The target is RelE, an addiction module toxin from the Parcubacteria group: MKIVILFTVHTFLDKLDAPVRSEAYKLLDLLEQYGHSLSMPVAKPIGGGLWELRLTGRPQIRMLYSFCDGFPVVVIALQKQRSALPQSAIELAKRRFSEYCK

The starting binder is a nanobody, numbered sequentially along its chain: QVQLVESGGGLVQAGGSLRLSCAASGRYFYPPIMGWFRQAPGKEREIVGAIRIPKGRTYYADSVRGRVTISRDYAQNTVYLQMNSLKPEDTAVYYCAARDSASSGLPPKPEEYDYWGQGTQVTVSS

Here is the predicted structure of the unmutated complex.
């Protein structure tokens, strides 16, 4: 299954320490392999067709994605600092996805 | 940071063909829009064509329409510009560019591209 990450996601990942970046890419590899079948604990639906890849530990990394014509598009990566995702990040993810998949 | 590197330029006789490549560094990097530009000596940089991903919609400048094709190899993270029926007027430095937003039309204005390659020289002899 083809997977896409936006440049801003790639830039975020490049700034991570190498061990954390390696773990983030392992999650992306799982997403590429399983697509819609990927579920908890590594992927969580967060509503509106949006999904969250979950890197636990320190730092906690979240990558938000949705599906365009059946393939995942990762539109945001962030370091989670609170128990809930910022609403602004969710809104930005939805906007970026809508702009990409048209 | 993402880097774009063009390759495949060189000397070719008029009527010939050449395929340029634009490799992007980084896994899974697929910007929503990629473009090809060229700049001949003493002239302004001009668009050759652009592609909107993921739907594959393309735009080609009138000067090259029917003679070029833009394509993408997802496995190699590479975009191609296939040029056929080359003319001496196609002699230029060719650049690839990427835009990390699909909010503009196709093609984006030159100032809307976020990243540029270093360019590759194409010379078409008569």
């Amino acid at each position: 299954m083809k997977i896409v990450i936006l440049f801003t996601v790639h830039t975020f990942l490049d700034k991570l320490d190498a061990p954390v970046r390696s773990e983030a890419y392992k999650l992306l590899d799982l997403l590429e392999q399983y697509g819609h079948s990927l579920s908890m604990p590594v992927a969580k639906p967060i509503g509106g067709g949006l999904w969250e890849l979950r890197l636990t530990g320190r730092p906690q990394i979240r990558m938000l994605y949705s599906f365009c014509d059946g393939f995942p598009v990762v539109v945001i990566a962030l370091q989670k600092q609170r128990s809930a995702l910022p609403q602004s990040a969710i809104e930005l993810a939805k906007r970026r996805f809508s702009e990409y998949c048209k | 940071q993402v880097q774009l590197v063009e390759s495949g330029g060189g000397l070719v006789q008029a009527g010939g063909s050449l395929r340029l490549s634009c490799a992007a560094s980084g896994r899974y990097f697929y910007p929503p829009i990629m473009g090809w530009f060229r700049q001949a000596p003493g002239k302004e940089r001009e668009i050759v064509g652009a592609i909107r991903i993921p739907k594959g919609r393309t735009y080609y400048a009138d000067s090259v329409r029917g003679r070029v094709t833009i394509s993408r190899d997802y496995a190699q993270n590479t975009v191609y510009l296939q040029m056929n029926s080359l003319k001496p007027e196609d002699t230029a430095v060719y650049y690839c560019a990427a835009r990390d937003s699909a909010s503009s039309g196709l093609p984006p204005k030159p100032e809307e591209y976020d990243y540029w390659g270093q360019g590759t020289q194409v010379t078409v002899s008569s």

The site includes the target's N-terminal stretch from Lys2 to His10, helical residues from Tyr25 to Glu32, a patch around Asp69, and the C-terminal end. All structures and outcomes here are computed estimates, not measurements. Each step edits the best design so far, called the reference.

Problem: Does the G26S + Y28G variant, edited in CDR1, hold the target more tightly?

Solution: Seemingly not; its predicted grip loosens. Neither it nor the starting design has a reliable binding position, so contacts cannot explain why.

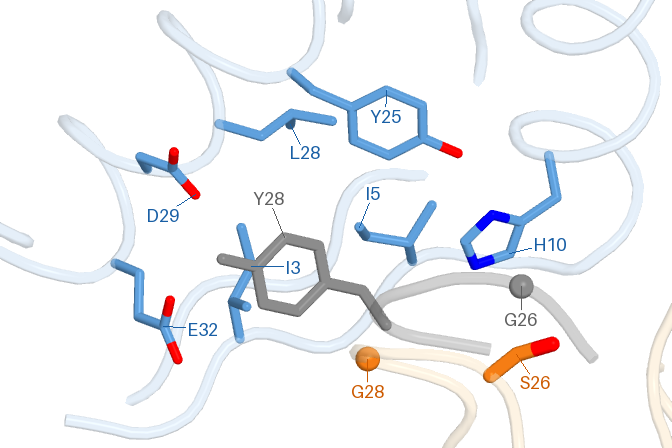
G26S + Y28G near target Ile5, His10 and Asp29, with old side chains gray, new ones orange and target residues blue. The close-ups each come from a single predicted structure, whose polar contacts are dashed; the text goes by what most predictions agree on, which may be fewer bonds.

Problem: Is F29V + P31S, also in CDR1, a gain-of-affinity edit?

Solution: No, predicted affinity is essentially unchanged. Shrinking an aromatic and replacing a rigid proline leave the binder's placement uncertain.

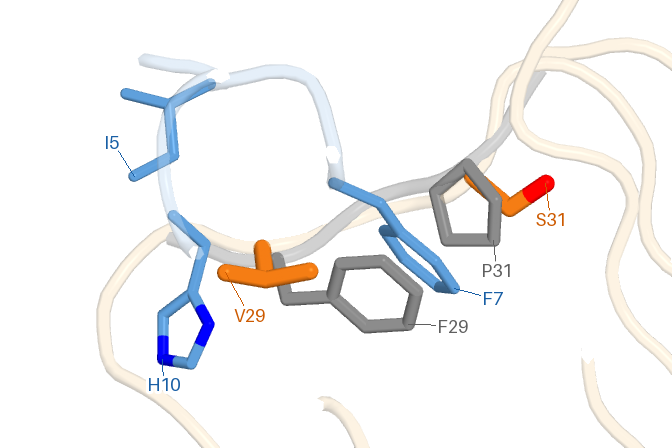
F29V + P31S near target Ile5, Phe7 and His10.

Problem: Is K55Y + A102Y, in CDR2 and CDR3, predicted to improve on the reference?

Solution: No, it is a setback. Tyrosines are common in antibody interfaces, but these two bring no dependable docking.

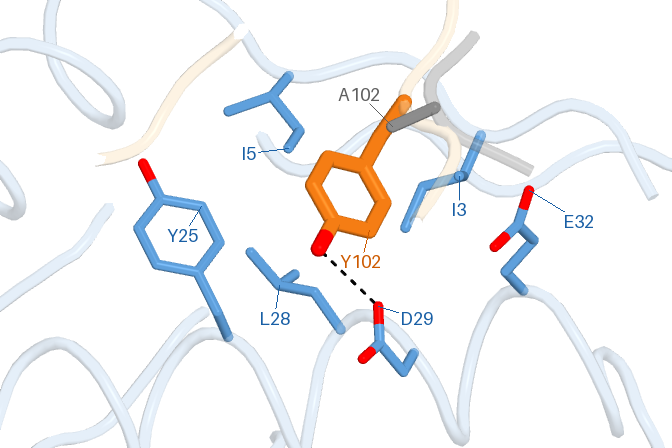
A102Y with target Ile3, Ile5 and Tyr25, the old binder overlaid on the new pose.

Problem: Does R57F + R99K, in CDR2 and CDR3, tighten the hold?

Solution: Seemingly not; the modelled grip stays similar. One positive charge goes and another is kept, with still no trustworthy contacts to read.

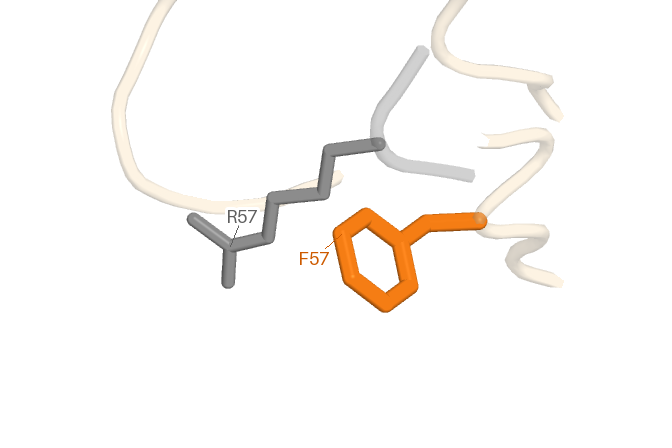
R57F, with no target residue close enough to draw.

Problem: Does I53G + A102L, in CDR2 and CDR3, gain affinity?

Solution: Yes, predicted affinity improves, and this becomes the reference. The binder now settles into place, with its Leu102 against target Glu99 and Tyr100. Leucine plausibly covers that helical surface better than alanine. Gly53 makes no consistent contact but could help by reshaping CDR2, so the credit stays with the pair.

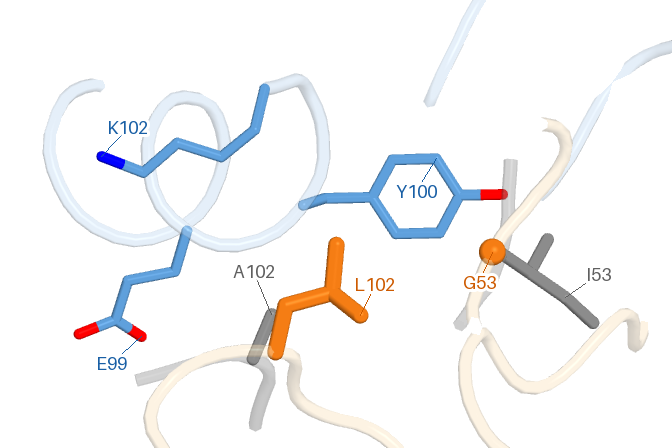
I53G + A102L near target Glu99, Tyr100 and Lys102.

Problem: Is Y28F + S103T, in CDR1 and CDR3, a predicted improvement?

Solution: No, it falls behind, and the docking becomes uncertain. In the reference, binder Tyr28 nestles against target Ile3, Ile5 and Leu28, pairs backbones with Ile5, and hydrogen-bonds to Asp29 and Glu32. Phenylalanine lacks the hydroxyl for those last bonds, a likely cost, though the edit also alters binder Ser103, which rests on target Glu99.

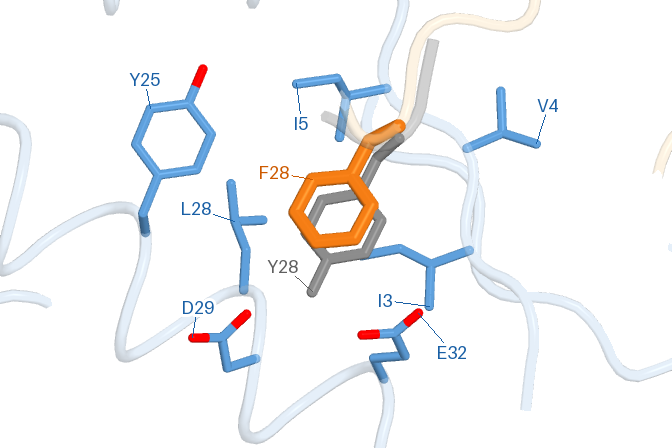
Y28F among target Ile3, Ile5, Asp29 and Glu32.

Problem: Does F29Y + L102F, in CDR1 and CDR3, grip more firmly?

Solution: Seemingly not; the predicted grip is much the same. The binder's ring at 29 trades target His10 for Leu6 and Phe7. Its Phe102 keeps target Glu99 and Tyr100 and adds Leu6, while its Arg27 loses a backbone hydrogen bond to target His10. Gains and losses may cancel.

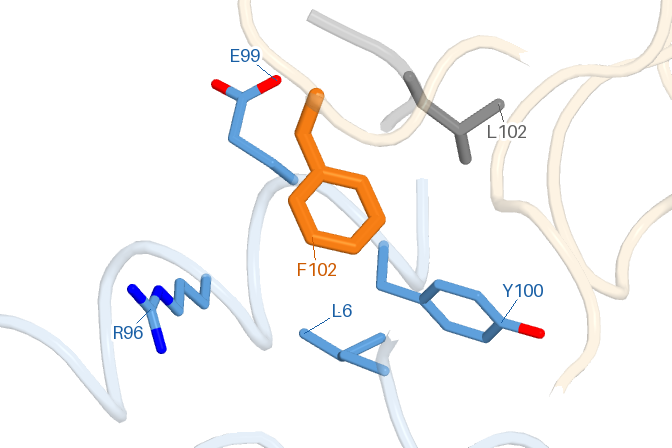
L102F near target Leu6, Arg96, Glu99 and Tyr100.

Problem: Is L102H + S103G, in CDR3, a gain-of-affinity edit?

Solution: No, predicted affinity drops, and the placement is no longer clear. Histidine is more polar than the leucine lying on target Glu99 and Tyr100, and glycine removes the neighboring serine side chain. Either could unsettle this patch.

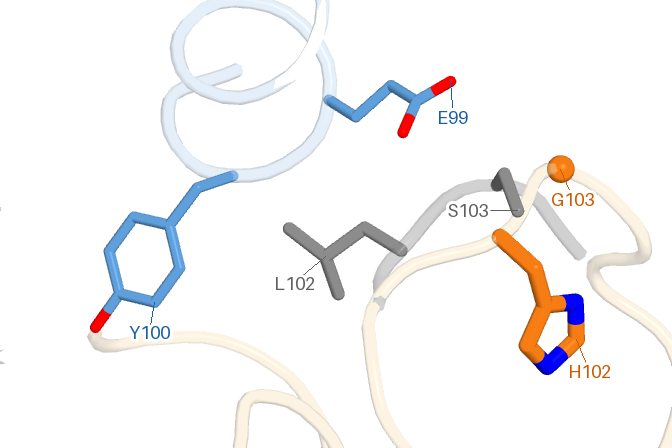
L102H + S103G near target Glu99 and Tyr100, the variant overlaid on the earlier pose.

Problem: Is L102P + S103G, at the same positions, expected to beat the reference?

Solution: No, it too does worse and docks unreliably. Proline constrains the backbone and has less reach than leucine toward target Tyr100. Since both variants share S103G, position 102 cannot take the blame alone.

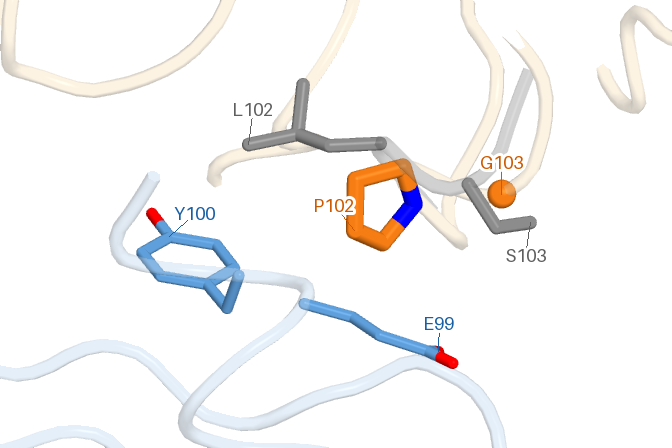
L102P + S103G near target Glu99 and Tyr100.

Problem: Does K55E + D100Q, in CDR2 and CDR3, hold on more tightly?

Solution: Seemingly not; the predicted grip loosens sharply, leaving no clear pose. Binder Lys55 grazes target Asp69 and Lys102, and the aspartate might repel a glutamate. Binder Asp100 sits against target Leu6 and Phe7, hydrogen-bonding to the latter's backbone, where a longer polar glutamine may fit poorly.

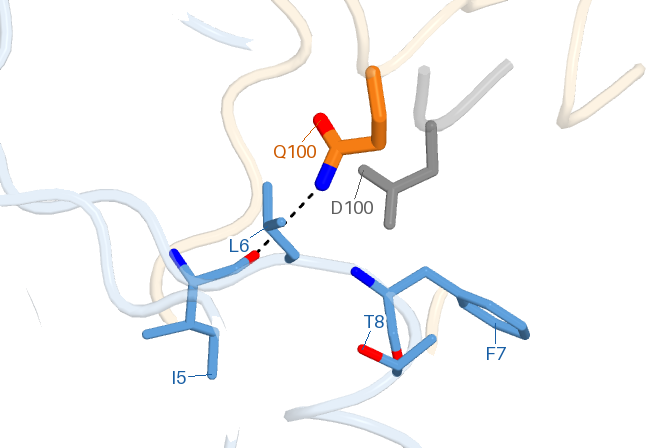
D100Q near target Leu6, Phe7 and Thr8.

Problem: Does R27Y + Y115D, in CDR1 and CDR3, raise affinity?

Solution: No, predicted affinity falls steeply, and the pose becomes doubtful. Binder Arg27 lies on target Tyr25 and forms a salt bridge with Asp29, which tyrosine cannot do. Binder Tyr115 leans on target Phe7, an unwelcoming neighbor for a charged aspartate.

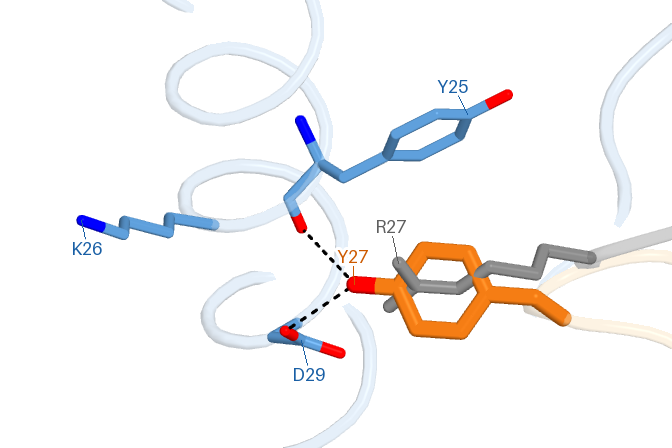
R27Y near target Tyr25, Lys26 and Asp29.

Problem: Is R27Y + F29Y, both in CDR1, predicted to be an improvement?

Solution: No, it is far worse, with no settled docking. Binder Phe29 touches target His10 in the reference, but F29Y was tolerated alongside L102F. That makes the loss of binder Arg27 and its salt bridge the likelier cause.

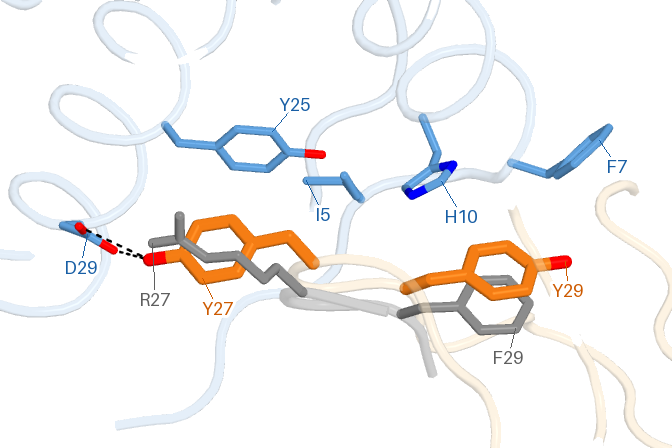
R27Y + F29Y near target Phe7, His10, Tyr25 and Asp29.

Problem: Does G26D + S101Y, in CDR1 and CDR3, strengthen the grip?

Solution: Seemingly not; the modelled grip weakens greatly, and the placement turns uncertain. Binder Gly26 only brushes target His10, as binder Ser101 does target Glu99. Such light contacts explain little, though larger side chains may crowd the loops.

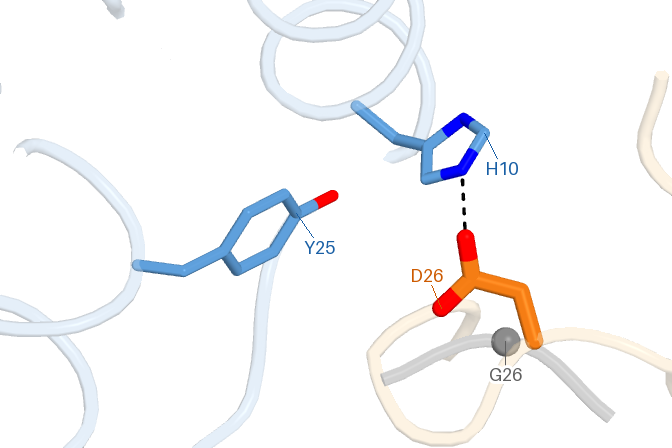
G26D near target His10 and Tyr25.

Problem: Is Y28S + P32T, in CDR1, a gain-of-affinity edit?

Solution: No, predicted affinity is much lower, and no pose is dependable. Serine keeps a hydroxyl but probably cannot fill the space by target Ile3, Ile5 and Leu28 or reach the acids beyond. The binder also gives up Pro32, which meets target Tyr100.

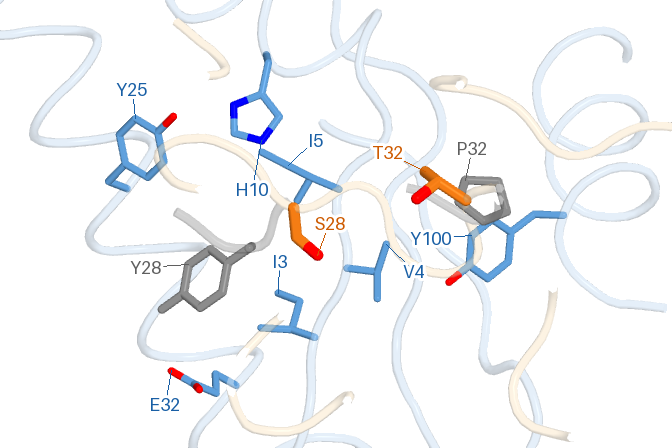
Y28S + P32T near target Ile5, Glu32 and Tyr100, the variant overlaid on the earlier pose.

Problem: Is L102Y + Y115H, in CDR3, expected to outdo the reference?

Solution: No, it loses ground and its clear placement. Phenylalanine was accommodated at binder position 102, so bulk alone is an unlikely reason. The extra hydroxyl near target Glu99 and Tyr100 may matter, or the smaller, more polar histidine facing target Phe7.

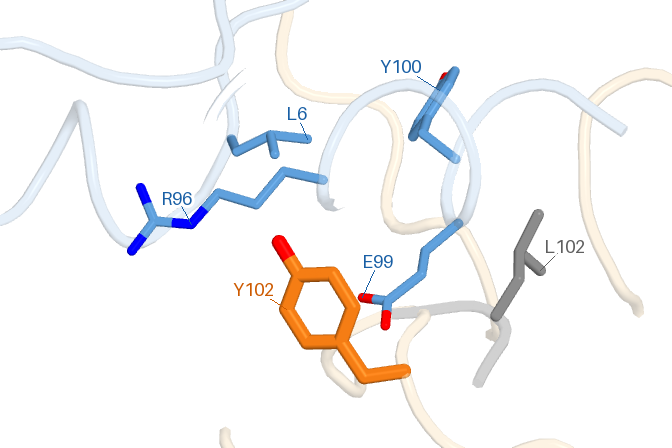
L102Y near target Leu6, Glu99 and Tyr100, the variant overlaid on the earlier pose.

Problem: Does D100V + S104G, in CDR3, hold the target more tightly?

Solution: Seemingly yes; the predicted grip is far stronger, making this the reference. Binder Val100 keeps contact with target Phe7 but drops aspartate's hydrogen bond and its contact with Leu6. Binder Phe29 now reaches target Ile5 and Leu6, while the Arg27 bond to target His10 and the Tyr115 contact with target Phe7 disappear. A small nonpolar residue may suit this greasy patch better than aspartate or glutamine. Position 104 has no regular contact before or after, but glycine could help the loop adjust.

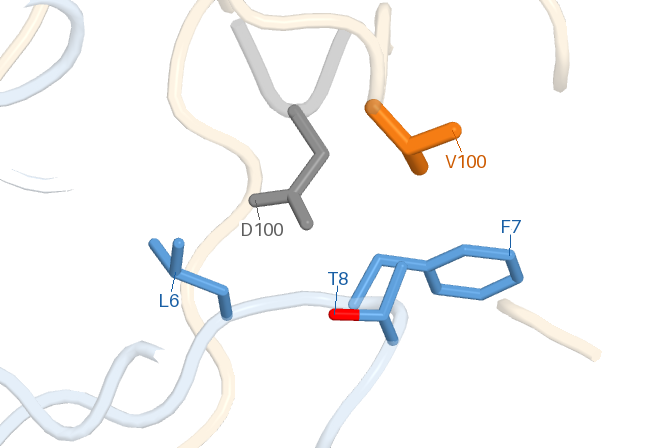
D100V near target Leu6, Phe7 and Thr8.

Problem: Does Y28L + Y30F, in CDR1, gain affinity?

Solution: No, predicted affinity declines. The binder's new leucine preserves the backbone pairing with target Ile5 and much of the packing, but loses the hydrogen bonds to target Asp29 and Glu32. Binder Phe30 only skims target Val4 and Ile5, whereas tyrosine sat against Val4. Added packing between binder Arg52 and target Lys102 apparently does not compensate.

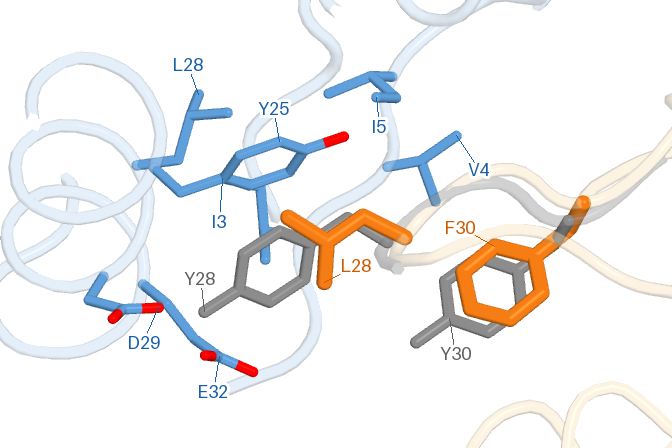
Y28L + Y30F near target Val4, Ile5, Asp29 and Glu32.

Problem: Is P32Y + R52S, in CDR1 and CDR2, a predicted improvement?

Solution: Yes, a large one, and it becomes the reference. Where binder Pro32 hardly reached target Tyr100, tyrosine lies against it and hydrogen-bonds to its backbone. Binder Ser52 makes no lasting contact: it gives up arginine's bond to the backbone of target Glu99, but also removes a positive charge close to target Lys102. Binder Tyr115 returns to target Phe7. Better packing and less repulsion may both contribute.

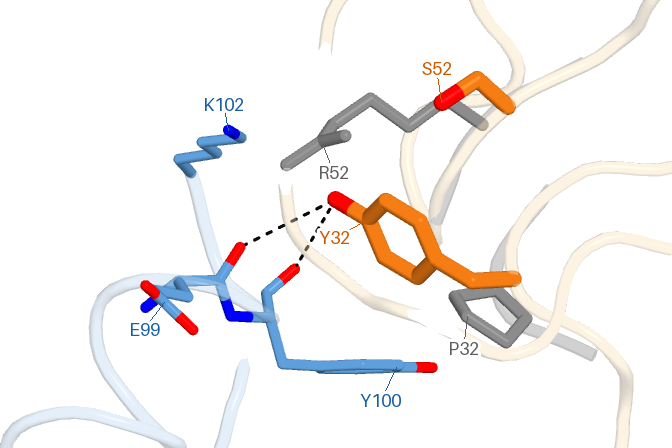
P32Y + R52S near target Glu99, Tyr100 and Lys102.

The best design carries P32Y + R52S + I53G + D100V + A102L + S104G. It is predicted to bind far better than the start, through a confidently modelled interface: QVQLVESGGGLVQAGGSLRLSCAASGRYFYPYIMGWFRQAPGKEREIVGAISGPKGRTYYADSVRGRVTISRDYAQNTVYLQMNSLKPEDTAVYYCAARVSLSGGLPPKPEEYDYWGQGTQVTVSS

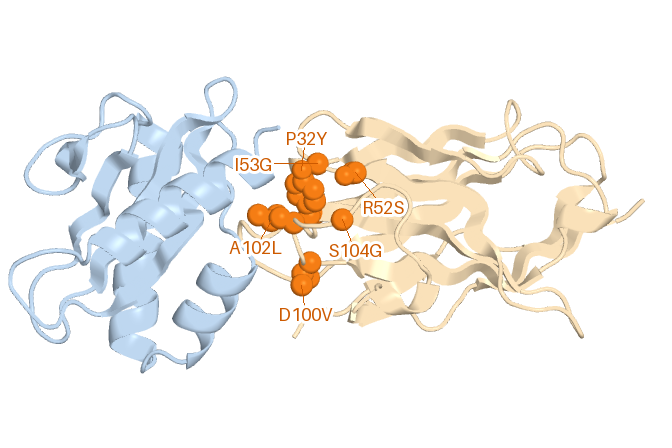
The final complex, target pale blue and binder pale orange, with side chains that differ from the start as orange spheres.

The predictions favor a binder anchored by CDR1. Tyrosine at 28 combines packing on target Ile3, Ile5 and Leu28 with hydrogen bonds to Asp29 and Glu32. Arginine at binder position 27 pairs with target Asp29, an aromatic at 29 covers target Ile5, Leu6, Phe7 and His10, and tyrosine at 30 meets target Val4.

Elsewhere, the models favor hydrophobic surface. Binder Val2, Val100 and Tyr115 gather around target Phe7, while binder Tyr32, Pro54 and Leu102 surround target Tyr100. Binder Lys55 adds a salt bridge to target Asp69.

The predictions discourage replacing binder Arg27 or Tyr28, making position 55 acidic, enlarging 26 and 101 together, or putting charge against target Phe7 or a positive side chain beside target Lys102. Because every edit came paired, these preferences for single positions remain inferences.